Client: A tyrosine sits among nonpolar and charged neighbours on a helical face of my target, a bacterial bAvd-like domain-containing protein. What does that surface want from a nanobody?

The target sequence is: MNIKSSPKLSQIAIKIMSAYTYWSDLTRFIPKMRRYSLGIKIDTSFSDLIELISIAQFSTGERRVDALGRAITKNDVLKFLLYSLQELGGMEMKKFLDLSEKLEEIGQMLYGWKNQAQKQTAQMIK

The starting nanobody is: QVQLVESGGGSVQAGGSLRLSCAASGVISNIYIMGWFRQAPGKQREFVAAIKIRDGKTYYADSVKGRFTITRDNAKNTMYLQMDSLKPEDTAVYYCNALAPADDLRIRSYWGQGTQVTVSS

This is the structural model for those sequences.
Amino acid sequence: MNIKSSPKLSQIAIKIMSAYTYWSDLTRFIPKMRRYSLGIKIDTSFSDLIELISIAQFSTGERRVDALGRAITKNDVLKFLLYSLQELGGMEMKKFLDLSEKLEEIGQMLYGWKNQAQKQTAQMIK
Amino acid sequence: QVQLVESGGGSVQAGGSLRLSCAASGVISNIYIMGWFRQAPGKQREFVAAIKIRDGKTYYADSVKGRFTITRDNAKNTMYLQMDSLKPEDTAVYYCNALAPADDLRIRSYWGQGTQVTVSS
């Protein structure tokens, strides 16, 4: 396995923090009715994503694959929560589309890392 | 699952008009949002306009408000961008985009190949 060609944790973490920062800068524009309900859920989902990446970093084998699978799920749920916020009028269309694209890129990076971790785990089992 | 094909790009003098088309095919019943983005050489891709499929509500970047109009022909599954009062700053490759939720709660982003718009002084 070519570990040197794998995405660095810092690259995925930087992308997640870029998306989280973008979200954080938007929170003052979210109507109060949504800010302290759906808005908190979204914010927690960003921090959960960061936690899952850290767990994947410090794990190998099936634990790493599991953490990455959970991160992919969290990332997909986060996109859906943002879509829901936009549908409820709590988020501008431009901002939603920008953020959704950032999360799409993050998802592709997570999926690639998980696929590599699965191949490594399969070799260990053989 | 969604294929998007842009057409209608070309060259025009400043002050002129163009109409872009984006034909959608494949699994199109679940499309939530269709839109246009553009990318000039050396710049990041930027939002131009979007339309919600459910209610037809439209959204525009500030730089194009009042000059560009996005519409959709429900019968043809085709989205249009009418571009009036074109400026040299509008020169870019224009991309059609669609967002649709997947069966597994995944929102997917689909892109066309792009169509060149060139506005000369």
């Amino acid at each position: 396995m070519n570990i040197k060609s794998s995405p660095k944790l810092s690259q995925i973490a930087i992308k997640i923090m870029s998306a989280y920062t973008y979200w954080s800068d938007l929170t003052r524009f979210i109507p109060k009715m949504r800010r302290y309900s759906l808005g908190i859920k979204i914010d927690t989902s960003f921090s959960d994503l960061i936690e899952l990446i850290s767990i994947a970093q410090f794990s190998t084998g099936e634990r790493r694959v599991d953490a990455l699978g959970r991160a992919i799920t969290k990332n997909d749920v986060l996109k859906f929560l943002l879509y829901s916020l936009q549908e409820l009028g709590g988020m501008e269309m431009k901002k939603f589309l920008d953020l959704s694209e950032k999360l799409e890129e993050i998802g592709q990076m997570l999926y690639g890392w998980k696929n590599q971790a699965q191949k490594q785990t399969a070799q260990m089992i053989k | 699952q969604v294929q998007l094909v842009e057409s209608g790009g070309g060259s025009v003098q400043a002050g002129g008009s163009l109409r872009l088309s984006c034909a959608a095919s494949g699994v199109i019943s679940n499309i939530y949002i269709m839109g246009w983005f553009r990318q000039a050489p050396g710049k990041q891709r930027e939002f131009v306009a979007a339309i919600k499929i459910r209610d037809g509500k439209t959204y525009y970047a500030d730089s194009v408000k009042g000059r560009f109009t996005i519409t959709r022909d429900n019968a043809k599954n085709t989205m249009y961008l009418q571009m009036d009062s074109l400026k040299p700053e509008d020169t870019a490759v224009y991309y059609c985009n669609a967002l649709a939720p997947a069966d597994d709660l995944r929102i997917r982003s689909y892109w066309g190949q792009g169509t060149q718009v060139t506005v000369s002084s």

Consultant: All the structures and binding effects here are computed, and none is measured. Numbering runs sequentially along each chain, without an antibody scheme. Your tyrosine is Tyr83. The target's Phe80, Met93, Phe96 and Leu97 supply more nonpolar surface, and the site's charges include Asp76, Lys79, Glu87, Glu101 and Glu104.

Client: What happens with Y32L+L105F in the binder?

Consultant: Tyr32 in CDR1 rests against the target's Tyr83, while Leu105 in CDR3 only grazes its Phe80. Predicted affinity rises, and this variant becomes the running best. Leu32 still meets Tyr83, and Phe105 finds no lasting partner. Leucine may fit that ring better, but the mutations come together, so neither can take the credit.

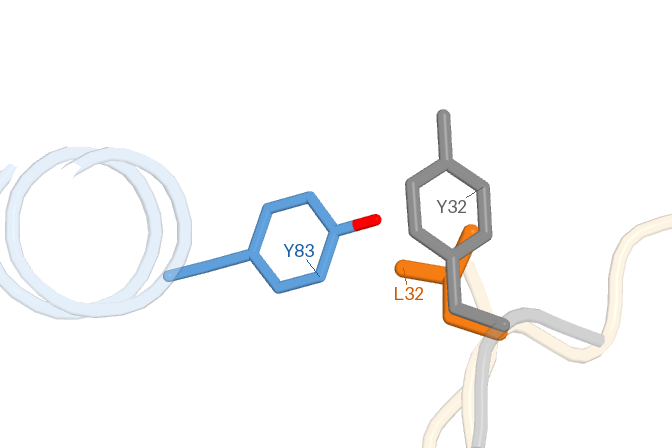
Y32L is shown beside target Tyr83, with the old side chain gray, the new one orange and the target blue. The close-ups each come from a single predicted structure, whose polar contacts are dashed; the text follows the consensus of the predictions, so the two can differ.

Client: And adding A50S?

Consultant: Ala50 in CDR2 lightly brushes the target's Met93 and Leu97. Predicted affinity is lower with serine, so alanine stays. Those light contacts persist and binder Ile33 reaches Tyr83, but binder Lys52 loses its hydrogen bond to target Gln86. A hydroxyl may be poorly suited to such nonpolar neighbours.

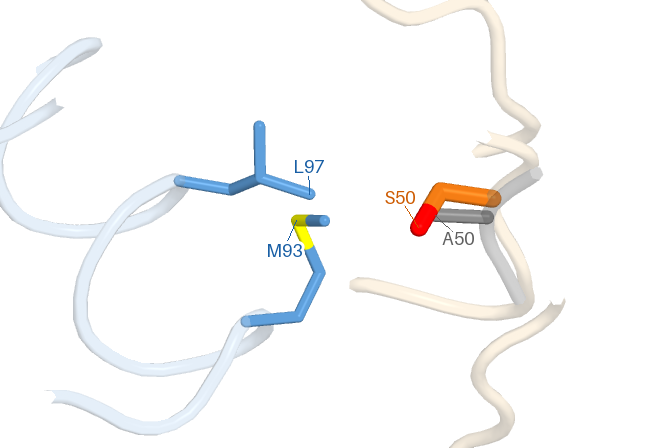
A50S is shown with target Met93 and Leu97.

Client: How does L32V fare?

Consultant: Leu32 lies against the target's Tyr83. The valine variant is expected to be a weaker binder. Val32 keeps that contact, and binder Pro101 joins it. Binder Ser109 and Trp111 gain hydrogen bonds to target Glu104, but Ser109 no longer packs there, and Ile33 leaves target Phe96. Shorter, beta-branched valine may shift how the binder sits.

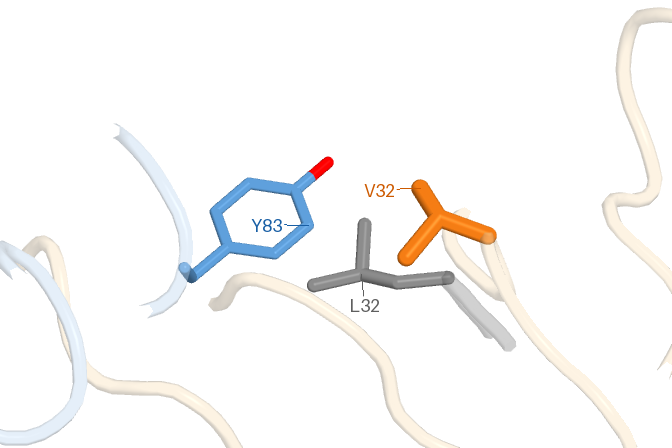
L32V is shown with target Tyr83.

Client: What about I107E+R108Y in CDR3?

Consultant: Ile107 nestles against the target's Phe80 and Tyr83 and makes a backbone hydrogen bond to Lys79. Arg108 forms a salt bridge with target Asp76, though it lies near the similarly charged Lys79. The modelled interface deteriorates. Glu107 only skims target Glu104, while Tyr108 leans on Lys79 and makes a backbone hydrogen bond to Glu104. Binder Phe105 now engages Lys79 and Phe80, which apparently cannot make up for the lost isoleucine packing and salt bridge.

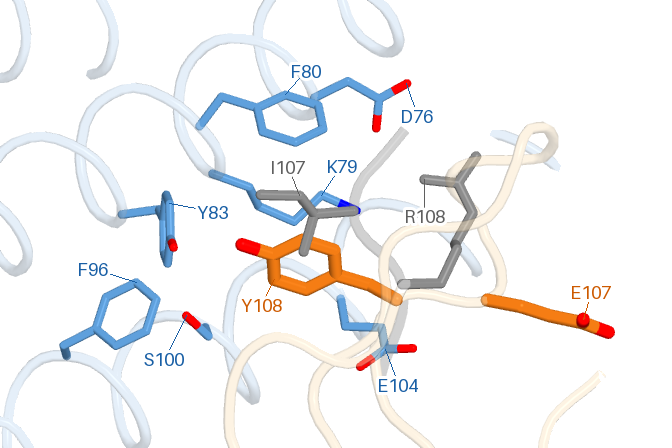
I107E+R108Y is shown with target residues including Asp76, Lys79, Phe80, Tyr83 and Glu104.

Client: What does L32F+L99S do?

Consultant: Leu32 contacts the target's Tyr83, and Leu99 in CDR3 covers its Phe96 and Leu97. Predicted affinity falls sharply. Phe32 still meets Tyr83, but Ser99 hardly reaches Leu97. Removing nonpolar bulk from that patch is a plausible cause, although this variant does not separate the mutations.

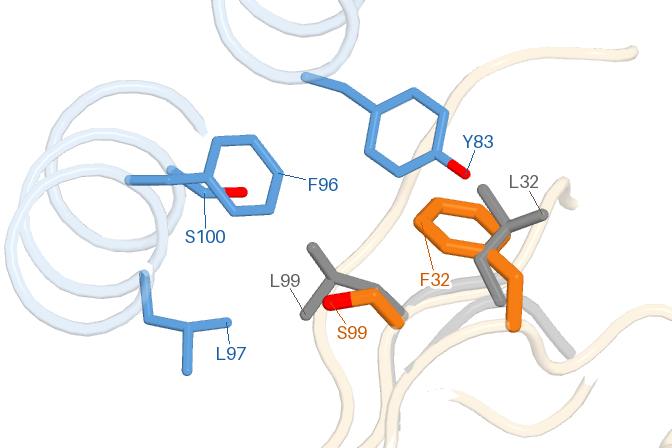
L32F+L99S is shown with target Tyr83, Phe96, Leu97 and Ser100.

Client: And S109Y?

Consultant: Ser109 in CDR3 hydrogen-bonds to the target's Glu101 and sits against Glu104. The mutation is expected to reduce affinity. Tyr109 spreads over target Leu97, Ser100, Glu101 and Glu104 and hydrogen-bonds to the Leu97 backbone, while binder Leu99 loses Leu97. The ring may gain its contacts by disturbing more useful packing.

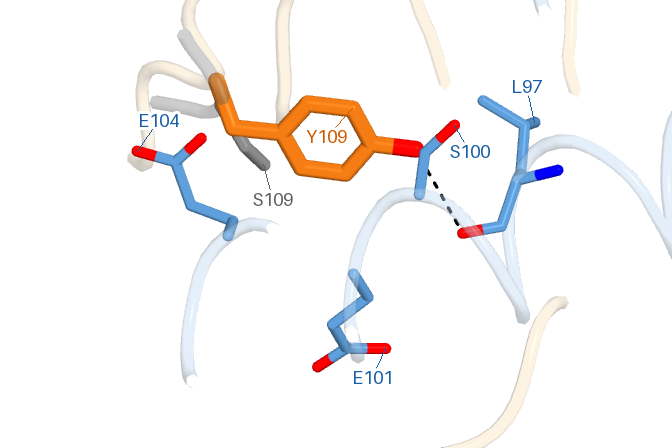
S109Y is shown with target Leu97, Ser100, Glu101 and Glu104.

Client: What about S109G at the same position?

Consultant: The comparison is again with serine, which touches the target's Glu101 and Glu104. Predicted affinity is much lower. Gly109 keeps only a faint touch on Glu104. Farther away, binder Phe37 loses its packing with target Leu97, Lys52 its hydrogen bond to Gln86, and Arg54 its salt bridge to Glu87. Taken with the tyrosine result, this suggests that serine offers a useful hydroxyl in a suitably small space.

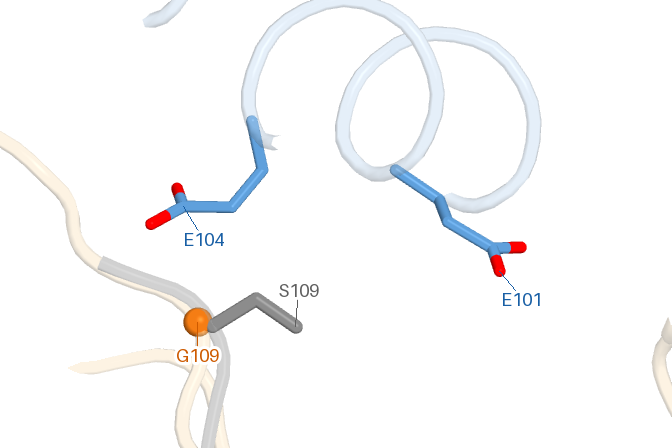
S109G is shown with target Glu101 and Glu104.

Client: How does Y59F+I107E come out?

Consultant: Tyr59 in CDR2 rests on the target's Met93, and Ile107 on its Phe80 and Tyr83. This variant is expected to be a far weaker binder. Phe59 retains Met93. Glu107 keeps the backbone hydrogen bond to target Lys79 and lies against that residue, but leaves both rings. A charge probably suits the aromatic patch badly, though losing the Tyr59 hydroxyl could also matter.

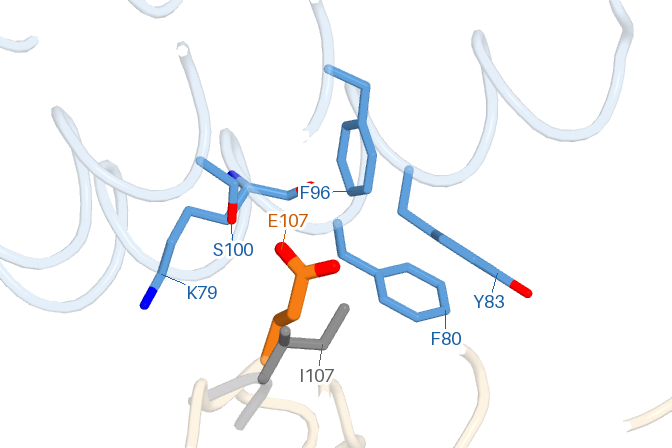
I107E is shown with target Lys79, Phe80, Tyr83, Phe96 and Ser100.

Client: What of I107F+R108G?

Consultant: Ile107 touches the target's Phe80 and Tyr83, while Arg108 pairs with its Asp76. Predicted affinity falls. Phe107 preserves the isoleucine's contacts and adds packing against target Lys79 and Phe96, whereas Gly108 has no stable contact. The missing salt bridge or a floppier loop may outweigh the added packing, so the effect of phenylalanine alone remains unknown.

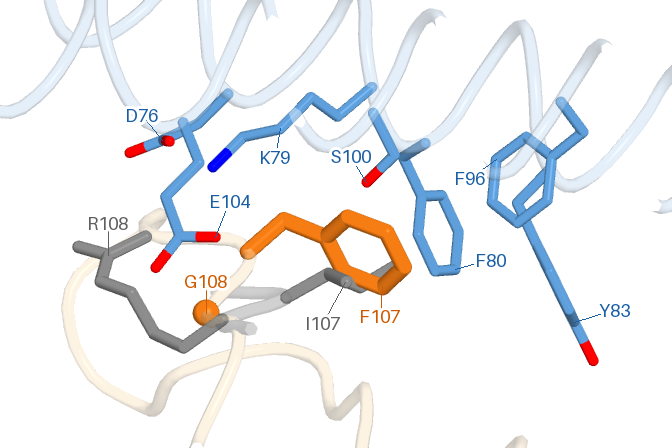
I107F+R108G is shown with target residues including Asp76, Lys79, Phe80, Tyr83 and Phe96.

Client: And I107N by itself?

Consultant: Ile107 has its backbone bond to target Lys79 and its side chain against Phe80 and Tyr83. The modelled interface deteriorates severely. Asn107 merely brushes Lys79, Phe80 and Glu104. Binder Arg106 reaches the target's Tyr111, but Leu99 parts from target Leu97. Because this mutation stands alone, it is the clearest sign that position 107 needs a hydrophobic side chain.

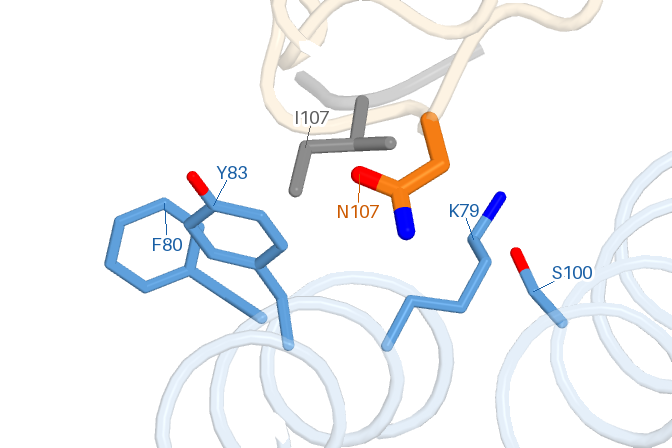
I107N is shown with target Lys79, Phe80, Tyr83 and Ser100.

Client: What follows from L99G+R106L?

Consultant: Leu99 covers the target's Phe96 and Leu97, and Arg106 in CDR3 lies against its Asp76 in a salt bridge. The pair is expected to reduce affinity greatly. No reliable bound arrangement emerges, so new contacts cannot be described. Losing either the nonpolar packing or the charge pair could contribute.

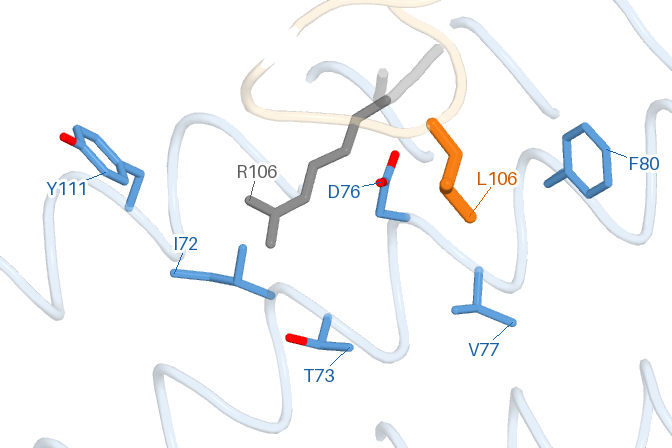
R106L is shown with target Ile72, Thr73, Asp76, Val77, Phe80 and Tyr111.

Client: How about Y59R?

Consultant: Tyr59 lays its ring against the target's Met93. Predicted affinity is far lower, and the binder's placement is too uncertain to assign contacts. Methionine generally pairs well with aromatic rings, so a flexible, charged arginine may be a poor substitute.

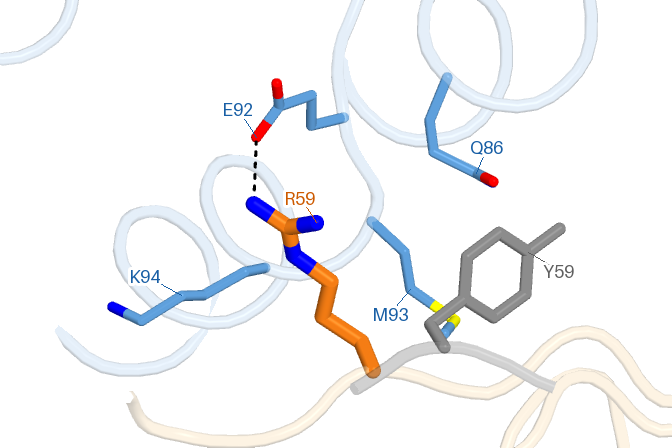
Y59R is shown with target Gln86, Glu92, Met93 and Lys94.

Client: What does A102L do?

Consultant: Ala102 in CDR3 has no persistent contact with the target. The mutation is expected to enhance affinity, and it joins Y32L+L105F in the running best. Leu102 has no persistent contact either. Binder Phe105 now settles on target Phe80, while Arg106 loses its salt bridge to target Asp76. A change in loop shape is possible, but the contacts do not clearly explain the gain.

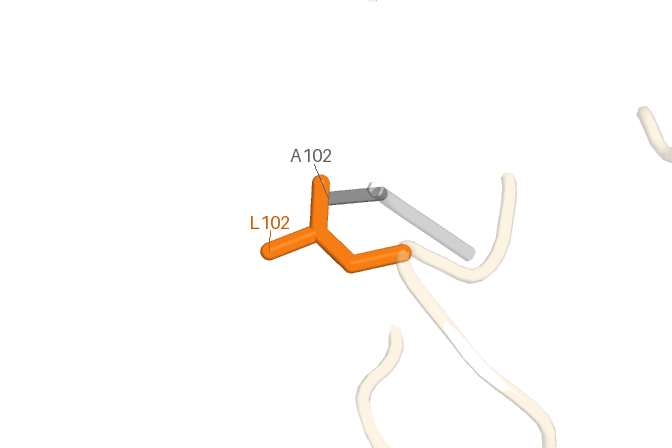
A102L is shown with no target residue close enough to draw.

Client: On that background, what about R108Y?

Consultant: Arg108 bridges to the target's Asp76, close to Lys79. Predicted affinity falls steeply. Tyr108 lies against target Glu104 instead. Binder Arg45 gains a salt bridge to target Glu101, but Ser109 loses its hydrogen bond there, and binder Ile33 and Leu99 lose Phe96 and Leu97, respectively. The arginine probably helps position the loop despite the nearby positive charge.

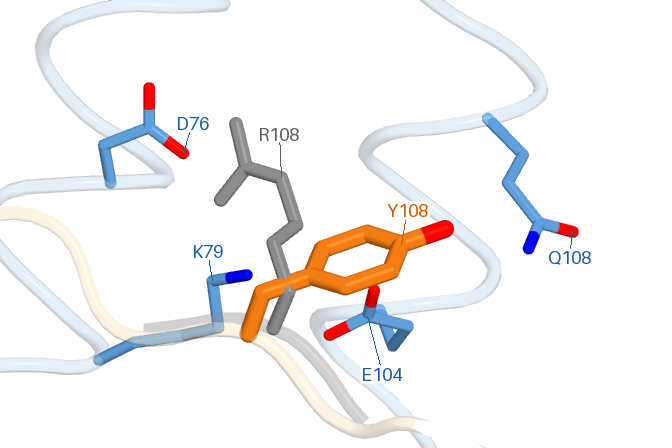
R108Y is shown with target Asp76, Lys79, Glu104 and Gln108.

Client: And L32R?

Consultant: Leu32 still rests on the target's Tyr83. Predicted affinity is lower with arginine. Arg32 keeps that contact and binder Arg45 pairs with target Glu101, but Arg108 loses its bridge to Asp76 and Ser109 its bond to Glu101. Every residue tried at position 32 touches Tyr83, so the differences may lie in how each seats the rest of the binder.

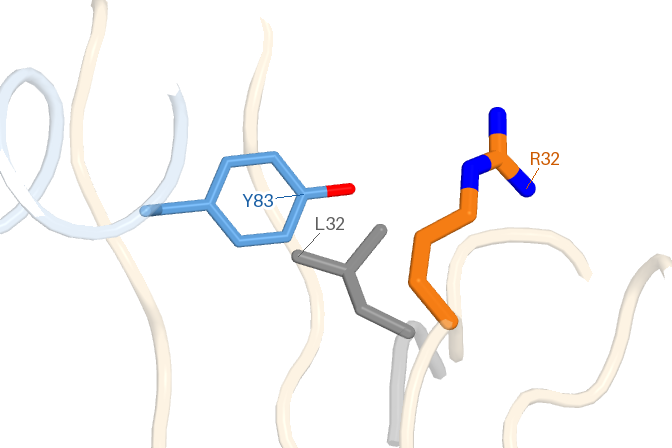
L32R is shown with target Tyr83.

Client: Which design is best overall?

Consultant: It is Y32L+L105F+A102L, with a confidently modelled interface and much higher predicted affinity than the start.

Its sequence is: QVQLVESGGGSVQAGGSLRLSCAASGVISNILIMGWFRQAPGKQREFVAAIKIRDGKTYYADSVKGRFTITRDNAKNTMYLQMDSLKPEDTAVYYCNALAPLDDFRIRSYWGQGTQVTVSS

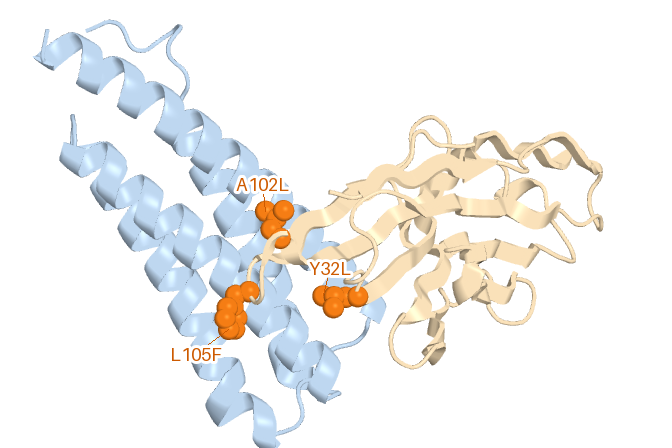
The final complex is shown with the target pale blue, the binder pale orange and the Y32L+L105F+A102L side chains as orange spheres.

Client: So what does this target want?

Consultant: The predictions favor hydrophobic coverage of its helical face: binder Ile107 on Phe80 and Tyr83, Leu99 on Phe96 and Leu97, Leu32 on Tyr83, and aromatic Tyr59 on Met93. The binder's Ile33, Phe37, Phe47 and Phe105 extend that coverage, and its Lys52 pairs with target Glu87, though none of these is tested alone. Also favored are positive Arg108 facing target Asp76, small polar Ser109 by target Glu101 and Glu104, and Leu102, whose benefit seems indirect.

They argue against polar or charged replacements at binder position 107, serine at 50, arginine at 59, valine or arginine at 32, tyrosine at 108, and glycine or tyrosine at 109. Shrinking Leu99 also looks unfavorable, although that evidence comes only from paired mutations.